Side-chain replacements in a minibinder against a bacterial nucleotidyltransferase domain

The binder covers a largely helical surface of a bacterial polymerase beta nucleotidyltransferase domain-containing protein, where nonpolar side chains lie among charged and polar ones. All structures and outcomes described here are computed, and none rests on a measured affinity.

Target sequence: MLETLRRVLEAEGGIAYALLFGSGGRGALTPTSDVDVAVELRPGTPRDTATLGRLAARLESAAGRRVDLILMEEAPAPLAYRIFRDGRVLLERDHAALVERKAQAILQYLDFKPVEERCADGVLRAATARG

Starting binder, 94 residues: SDELLAELAEDVGAGEVPLSAERLFRLIIYVLETYGEEHPELAMRAAEALKEAVSRLPPGERLSEEMKEELKRAIYAAFPGDPERAEEFWSLFQ

The two are predicted to dock like this:
Amino acid sequence: MLETLRRVLEAEGGIAYALLFGSGGRGALTPTSDVDVAVELRPGTPRDTATLGRLAARLESAAGRRVDLILMEEAPAPLAYRIFRDGRVLLERDHAALVERKAQAILQYLDFKPVEERCADGVLRAATARG
Amino acid sequence: SDELLAELAEDVGAGEVPLSAERLFRLIIYVLETYGEEHPELAMRAAEALKEAVSRLPPGERLSEEMKEELKRAIYAAFPGDPERAEEFWSLFQ
């Protein structure tokens, strides 16, 4: 499966890099698991619904199962962080683009972490105070 | 993975992710908070890489004395049981 997915991605000249993430990225795919693929497209590459739908269909044919295709350009920071944390690189044409997006995702995640921790801590304290 | 932040530090140290003095300072703090005494080898690996990035800062954009003072405090706080590790870490940025 990984080799056939890679071959489809390589045939698409507009892909800067691609990662397998989710259960596939963790090596935990089951026979019924969807396959999660994230791509960043090169500047000027068409990204309309029909173009992305054709790519997803080609990936589904190669994988023999449903593929969820995500654009890295559109991924919220928490998702982008998890994709780089847990994902596997399937294709890398543009190293600079990958490194720049990865750095952005990690730094944005770390910048939000202290706020998230304080909010969670405050909820716990409020719950225990009512007890 | 545990190594994600150290890998970022290495990309930054190689010059592949240009960062300002303020962002480099914050990244060093994140390394201390994430790794510290639990993962001292990853902390030092990241620090060695970030030393390279700090050394490339332009003369007008270097770490301020205030940032260096705060960094020193954070380093020694991150290794309370290992002052030799703290001194080694600090030596990369002083």
């Amino acid at each position: 499966m990984l080799e056939t997915l890679r071959r489809v991605l390589e045939a698409e000249g507009g892909i800067a890099y691609a990662l397998l993430f989710g259960s596939g990225g963790r090596g935990a795919l089951t026979p019924t698991s969807d396959v999660d693929v994230a791509v960043e497209l090169r500047p000027g590459t068409p990204r309309d619904t029909a173009t992305l739908g054709r790519l997803a269909a080609r990936l589904e044919s190669a994988a023999g199962r449903r593929v969820d295709l995500i654009l890295m350009e559109e991924a919220p920071a928490p998702l982008a962080y998890r994709i780089f944390r847990d994902g596997r690189v399937l294709l890398e044409r543009d190293h600079a683009a990958l490194v720049e997006r990865k750095a952005q995702a990690i730094l944005q995640y770390l910048d939000f972490k202290p706020v998230e921790e304080r909010c969670a801590d405050g909820v716990l304290r409020a719950a225990t105070a009512r007890g | 993975s545990d190594e994600l932040l150290a890998e970022l530090a290495e990309d930054v140290g190689a010059g592949e992710v240009p960062l300002s003095a303020e962002r480099l300072f914050r990244l060093i703090i994140y390394v201390l908070e994430t790794y510290g005494e639990e993962h001292p080898e990853l902390a030092m690996r990241a620090a060695e890489a970030l030393k390279e990035a700090v050394s490339r800062l332009p003369p007008g954009e270097r770490l301020s004395e205030e940032m260096k003072e705060e960094l020193k405090r954070a380093i020694y706080a991150a290794f309370p049981g290992d002052p030799e590790r703290a001194e080694e870490f600090w030596s990369l940025f002083q």

In the starting model, L4 and L8 of the binder's first helix rest on a target patch formed by Y81, R85, A103, I106 and L107. The following loop passes the target's H95, and the second helix approaches its D111. Each variant is compared with the baseline, the best design so far. Every binder residue discussed is numbered below 60, and every target residue above 80.

1. S1E/E7D/L8V/D11F alters the binder's N-terminal end. In the baseline, S1 and E7 graze the target's R85 and K102, respectively, L8 packs against A103, I106 and L107, and D11 rests on V99. Of the two designs, the better predicted binder is the baseline, by a wide margin. The variant adopts a different pose, with D7 hydrogen-bonded to the target's H95, F11 against V99 and E100, and V8 against K102 and A103. The shorter valine no longer reaches I106 or L107, which may matter, although its effect is not isolated.

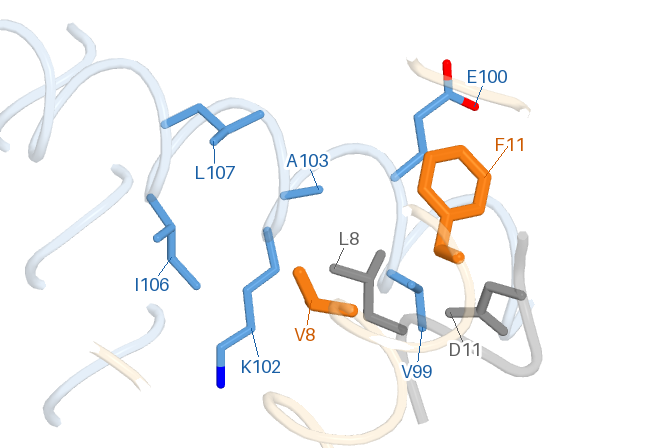
L8V and D11F near target V99, E100, K102, A103, I106 and L107, with old side chains in gray, new ones in orange and target residues in blue. These views use one predicted model apiece and draw its polar contacts as dashes; the text goes by what most predictions agree on, which may be fewer bonds.

2. Y30F removes the hydroxyl from a second-helix tyrosine that lies against the target's L107 and L110 and hydrogen-bonds to D111. As modeled, the replacement appears to impair binding. The pose shifts, F30 settles on the target's I106, Y109 and L110, and binder L4 leaves Y81 while gaining F84 and K102. The hydroxyl may help to position an aromatic ring here, which need not mean that every side chain at this position requires a polar group.

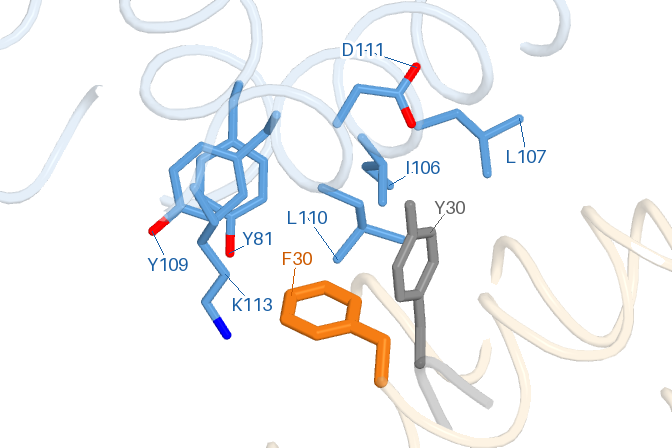
Y30F with target I106, L107, Y109, L110 and D111.

3. S1D/D11W/L19W/R23F introduces an acid and several aromatic rings. Binder S1 and L19 only brush the target's R85 and L107, while D11 touches V99 and R23 forms a salt bridge with D111. Against the baseline, the variant is predicted to bind much more weakly. It cannot be placed reliably on the target. The combined bulk may be hard to accommodate, but no single replacement can be blamed.

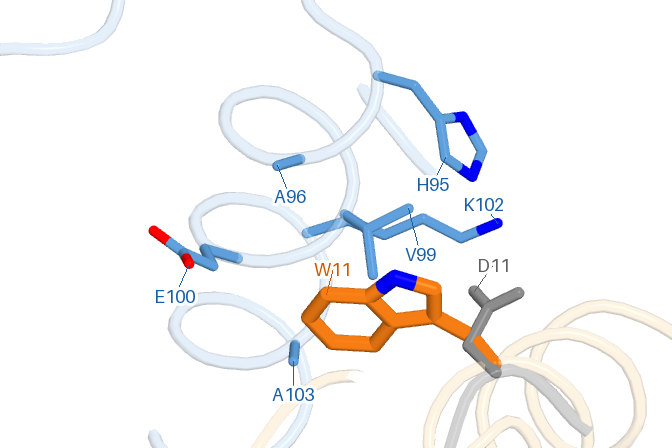
D11W, overlaid on the baseline pose, with target H95, V99, E100 and K102.

4. R23K exchanges the second-helix arginine that pairs with the target's D111 for another basic residue. Seemingly, the variant's predicted affinity is about the same as that of the baseline, which is retained. K23 lies against the target's L107 without the salt bridge, while binder L4, E16 and V17 gain packing on F84, H95 and E100, respectively. Either that ion pair contributes little or the added packing offsets its loss.

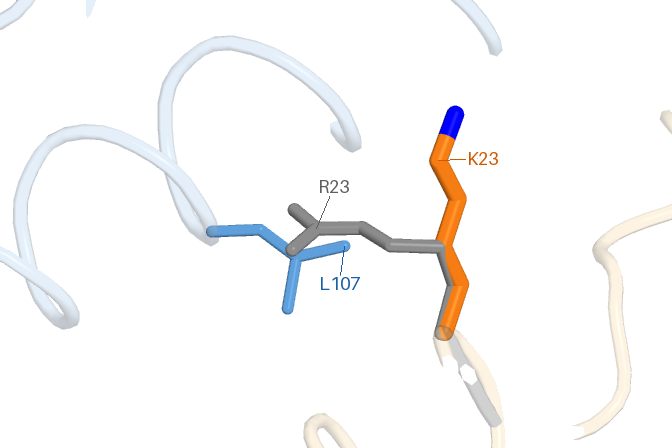
R23K with target L107, the old binder overlaid on the new pose.

5. R23W places a large ring at the same binder position, again replacing the partner of the target's D111. Judged against the baseline, the variant's modeled hold on the target is looser. W23 contacts L107, as lysine does, but the pose shifts and binder Y30 loses its own packing on L107. Since lysine is tolerated without the salt bridge, the rigid bulk or missing charge of tryptophan is the likelier cause.

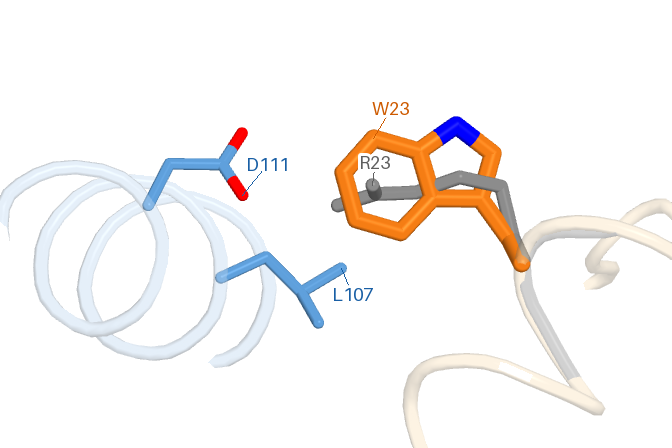
R23W with target L107 and D111, the old binder overlaid on the new pose.

6. E16Y replaces a glutamate in the binder's loop that hydrogen-bonds to the target's H95. Between baseline and variant, the prediction favors the baseline. Y16 packs against the histidine but makes no hydrogen bond to it. Contact with a large ring apparently fails to make up for the polar interaction given up.

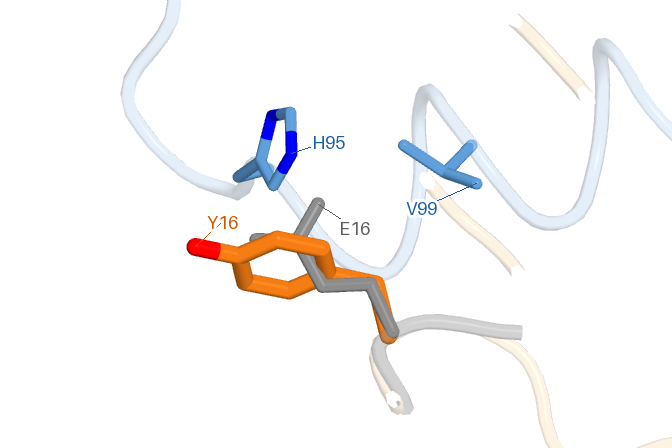
E16Y with target H95 and V99, the old binder overlaid on the new pose.

7. L4R/V17P/Y30K/E52D spans the binder's first three helices and a loop. L4 lies against the target's Y81, R85 and I106, V17 against A103, and Y30 against L107 and L110 with a hydrogen bond to D111, while E52 has no consistent contact. The modeled replacements appear to impair binding severely. No dependable pose emerges. Positive charges at sites of nonpolar packing are a plausible cause, as is a proline constraining the loop.

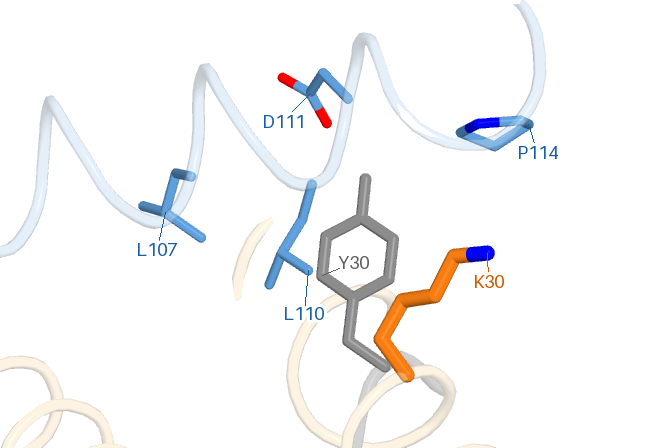
Y30K, overlaid on the baseline pose, with target L107, L110 and D111.

8. L4Y/L5M/R23Y/L27V alters the binder's first two helices. L4 sits on the target's Y81, R85 and I106, and R23 pairs with D111. L5 lightly touches I106 and L110, and L27 lightly touches L107. In this comparison, the variant is expected to bind far more weakly. Its placement is uncertain, so contacts offer no explanation, although a ring at position 23 recalls variant 5.

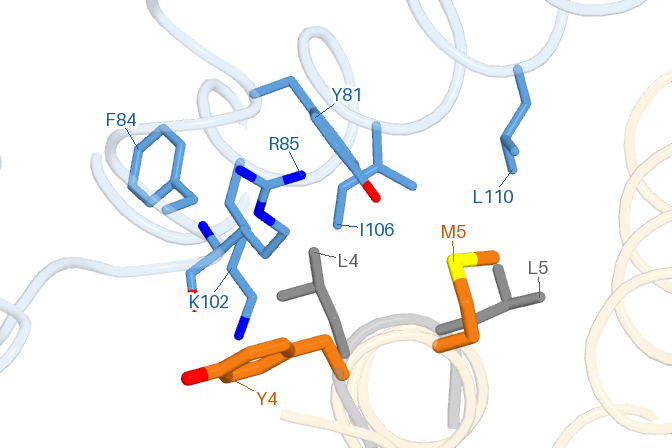
L4Y and L5M, overlaid on the baseline pose, with target Y81, F84, R85, I106 and L110.

9. D11E lengthens by one methylene a first-helix acid that rests on the target's V99. The variant's computed affinity seems higher than that of the baseline, and D11E is carried forward. In a shifted pose, E11 keeps V99 and forms a salt bridge with the target's K102, while binder L4 gains F84. The extra reach probably lets the carboxylate find a polar partner while the rest of the side chain stays on the valine.

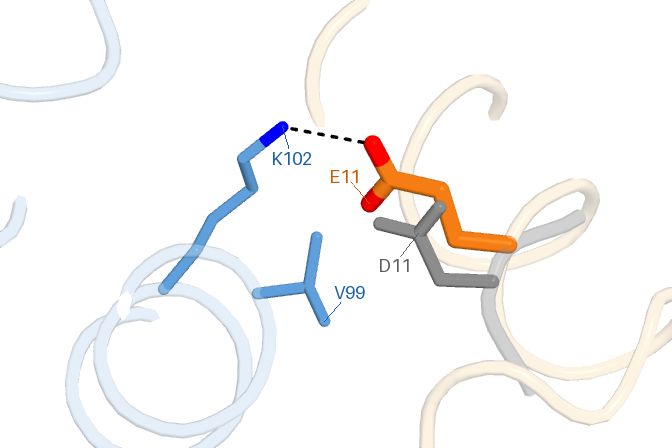
D11E with target V99 and K102.

10. L4F/L5A/E7K/R26A is made on the new baseline. Here binder L4 contacts the target's Y81, F84, R85 and I106, L5 skims I106 and L110, E7 skims K102, and R26 forms a salt bridge with D111. Relative to the baseline, the variant's predicted hold is much looser. The model settles on no trustworthy pose. Crowding at position 4, a new positive charge near the target's K102 and removal of the R26 ion pair could each contribute.

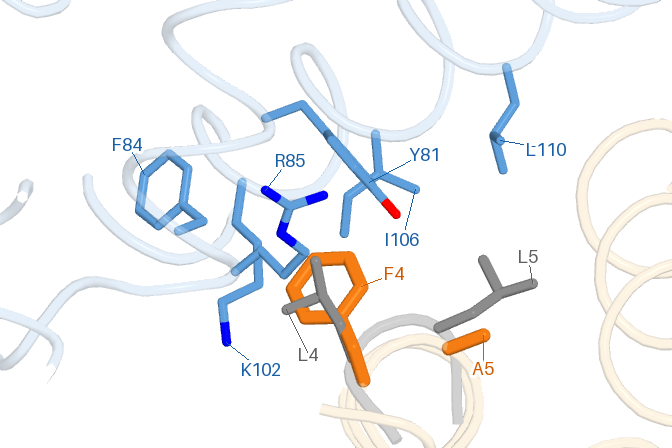
L4F and L5A, overlaid on the baseline pose, with target Y81, F84, R85, I106 and L110.

11. E16K reverses the charge of the binder loop residue that hydrogen-bonds to the target's H95. Of the pair, the baseline is by far the better predicted binder. This replacement alone leaves the complex without a credible pose. Together with E16Y, it suggests that a long cationic or bulky aromatic side chain is poorly suited to the surface around H95.

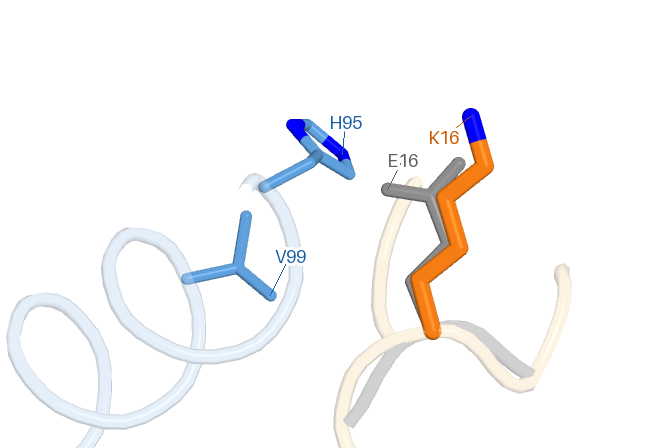
E16K, overlaid on the baseline pose, with target H95 and V99.

12. L19F enlarges a binder loop residue that makes no sustained contact in the current baseline. In the model, the replacement appears to enhance binding, and it joins D11E in the baseline. F19 packs against the target's A103 and L107. The pose shifts, with binder D2 reaching Y81 and R85, R23 pairing with E100, and L27 leaving L107. The small alanine likely leaves room for a ring to cover nonpolar surface that leucine does not steadily reach.

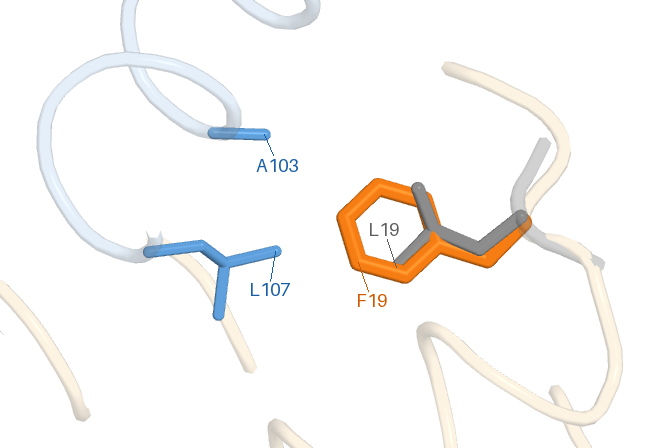
L19F with target A103 and L107, the old binder overlaid on the new pose.

13. L5I/E16T/F25Y/Y30I changes the binder's first two helices and the loop between them. L5 touches the target's L110, E16 hydrogen-bonds to H95, F25 has no lasting contact, and Y30 lies against L107 and L110 while hydrogen-bonding to D111. Set against the baseline, the variant is predicted to bind more tightly, and all four replacements are kept. In a shifted pose, I5 and I30 both pack on the target's I106 and L110, I30 retains L107, T16 rests on V99, and Y25 makes no steady contact. Binder E11 gives up K102 and takes over the hydrogen bond to H95. Broader aliphatic packing and this handover may compensate for the lost polar contacts, but no replacement can be credited individually.

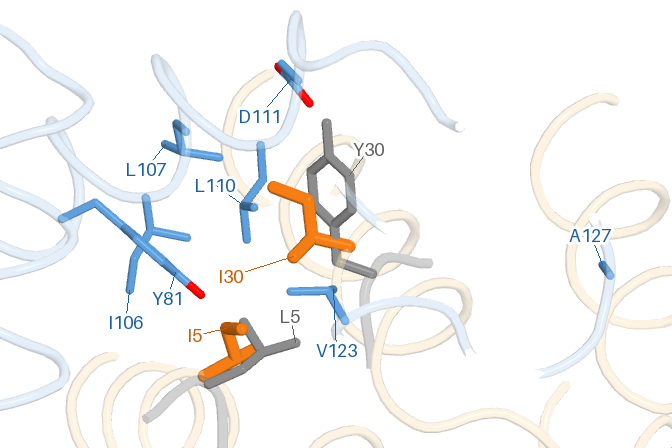
Y30I and L5I with target I106, L107, L110 and D111.

14. L4Y, now tested alone, replaces a binder leucine nestled among the target's Y81, F84, R85, K102 and I106. The variant's modeled affinity appears lower than the baseline's. Y4 gains a hydrogen bond to Y81 but loses F84 and K102, while binder E7 pairs with K102. The flat ring probably fits this site less well than branched leucine, and the new polar contacts do not seem to compensate.

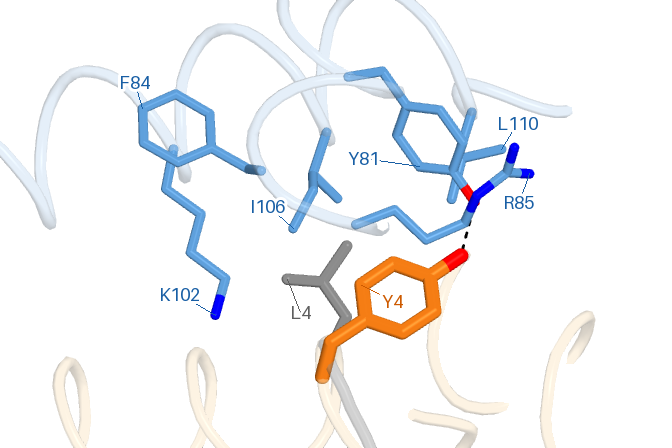
L4Y with target Y81, F84, R85, K102 and I106.

15. L8F enlarges a first-helix leucine that packs against the target's A103 and I106. Measured against the baseline model, the variant's predicted hold is neither appreciably firmer nor looser, and leucine stays. F8 additionally reaches V99 and K102, but the pose shifts, binder I5 moves from L110 to Y81 and Y109, and E11 loses its hydrogen bond to H95. Gains and losses appear to cancel.

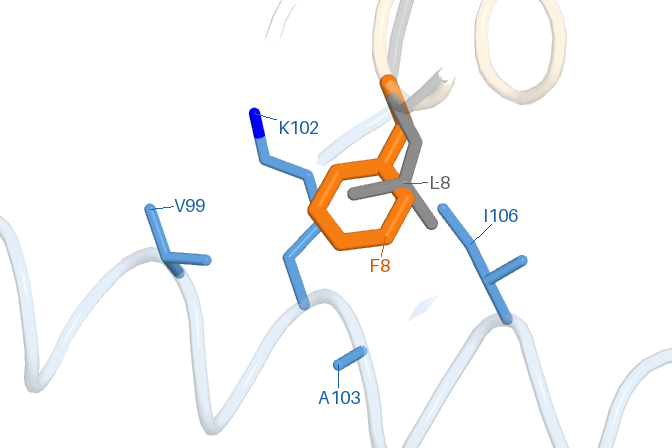
L8F with target V99, K102, A103 and I106, the old binder overlaid on the new pose.

16. A6L/E11R/I30Y/S55A includes a return to tyrosine at position 30. Binder A6 and S55 lack stable contacts, E11 lies on the target's V99 and hydrogen-bonds to H95, and I30 covers I106, L107 and L110. Of the two designs, the baseline is predicted to be much the better binder. The variant has no well-defined pose. Because tyrosine at position 30 is compatible with earlier baselines, the charge reversal near the target's H95 and K102 is a reasonable, though untested, explanation.

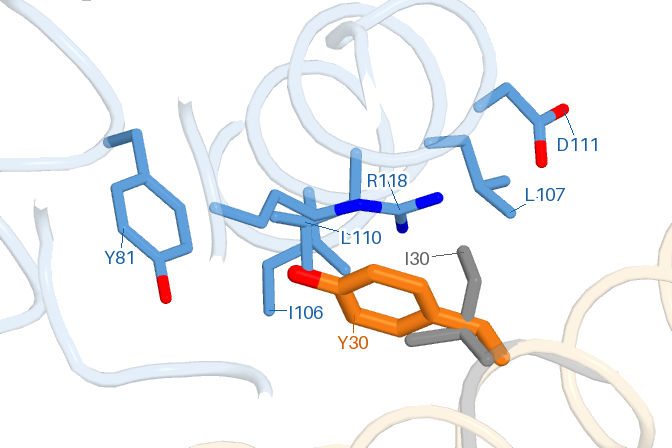
I30Y, overlaid on the baseline pose, with target I106, L107, L110 and D111.

17. I5L/T16K/R26E/I30R alters both packing and charge. Binder I5 contacts the target's I106 and L110, T16 contacts V99, and I30 contacts I106, L107 and L110. R26 pairs with D111 and hydrogen-bonds to the L107 backbone. As modeled, this combination appears to impair binding. In a shifted pose, R30 takes over the D111 salt bridge but retains only L110 of the nonpolar patch. L5 loses L110, E26 merely rests on L107, K16 scarcely reaches H95, and binder F19 leaves L107. The relocated ion pair seemingly cannot offset the thinner packing, though the individual effects are unresolved.

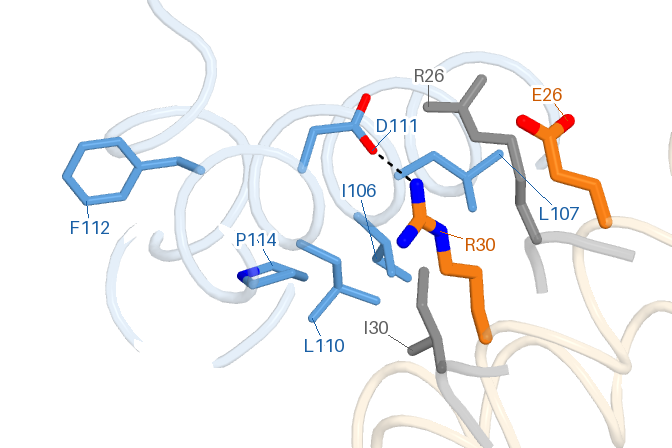
I30R and R26E with target I106, L107, L110 and D111.

18. L4R/L8I/V17I/E33D combines a new charge with conservative replacements. Binder L4 lies among the target's Y81, F84, R85, K102 and I106, L8 on A103 and I106, and V17 on A96, V99 and E100, while E33 pairs with R118. Compared with the baseline, the variant is expected to bind far more weakly. No convincing pose is found. As in variant 7, arginine at position 4 would sit near the target's R85 and K102, making repulsion a possible cause.

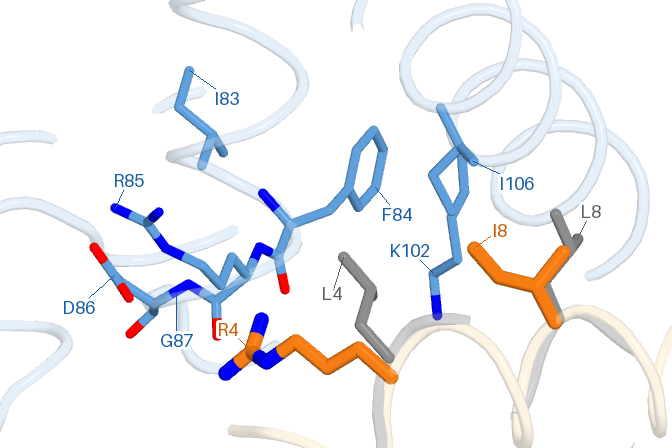
L4R and L8I, overlaid on the baseline pose, with target F84, R85, K102 and I106.

The best design overall is variant 13, which carries L5I/D11E/E16T/L19F/F25Y/Y30I relative to the start. It is predicted to bind far better than the starting design, with a confidently modeled interface.

Final binder: SDELIAELAEEVGAGTVPFSAERLYRLIIIVLETYGEEHPELAMRAAEALKEAVSRLPPGERLSEEMKEELKRAIYAAFPGDPERAEEFWSLFQ

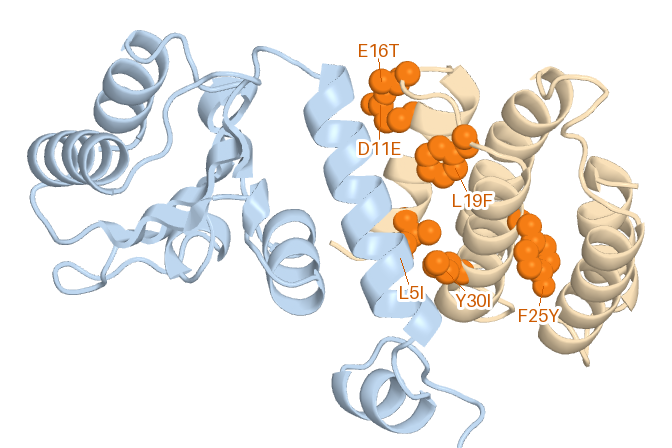
The whole final complex, with the target in pale blue, the binder in pale orange and side chains that differ from the start as orange spheres.

The predictions favor a nonpolar core over the target's A103, I106, L107 and L110. On the binder, this means leucine at position 4, which also reaches the target's Y81 and F84, leucine or phenylalanine at 8, and phenylalanine at 19. Isoleucines at 5 and 30 and threonine at 16 are favored as part of a group, and V17 covers the target's A96 and V99.

Around this core, the models favor glutamate at binder position 11, long enough to reach the target's H95 or K102. In the final model, binder R23, R26 and E33 pair with the target's E100, D111 and R118, respectively, although lysine is tolerated at 23 in the starting background. The predictions argue against tyrosine at 4, lysine or tyrosine at 16, tryptophan at 23 and phenylalanine at 30. Positive charge at 4, 11 or 30 is also suspect, but that evidence comes only from combined replacements.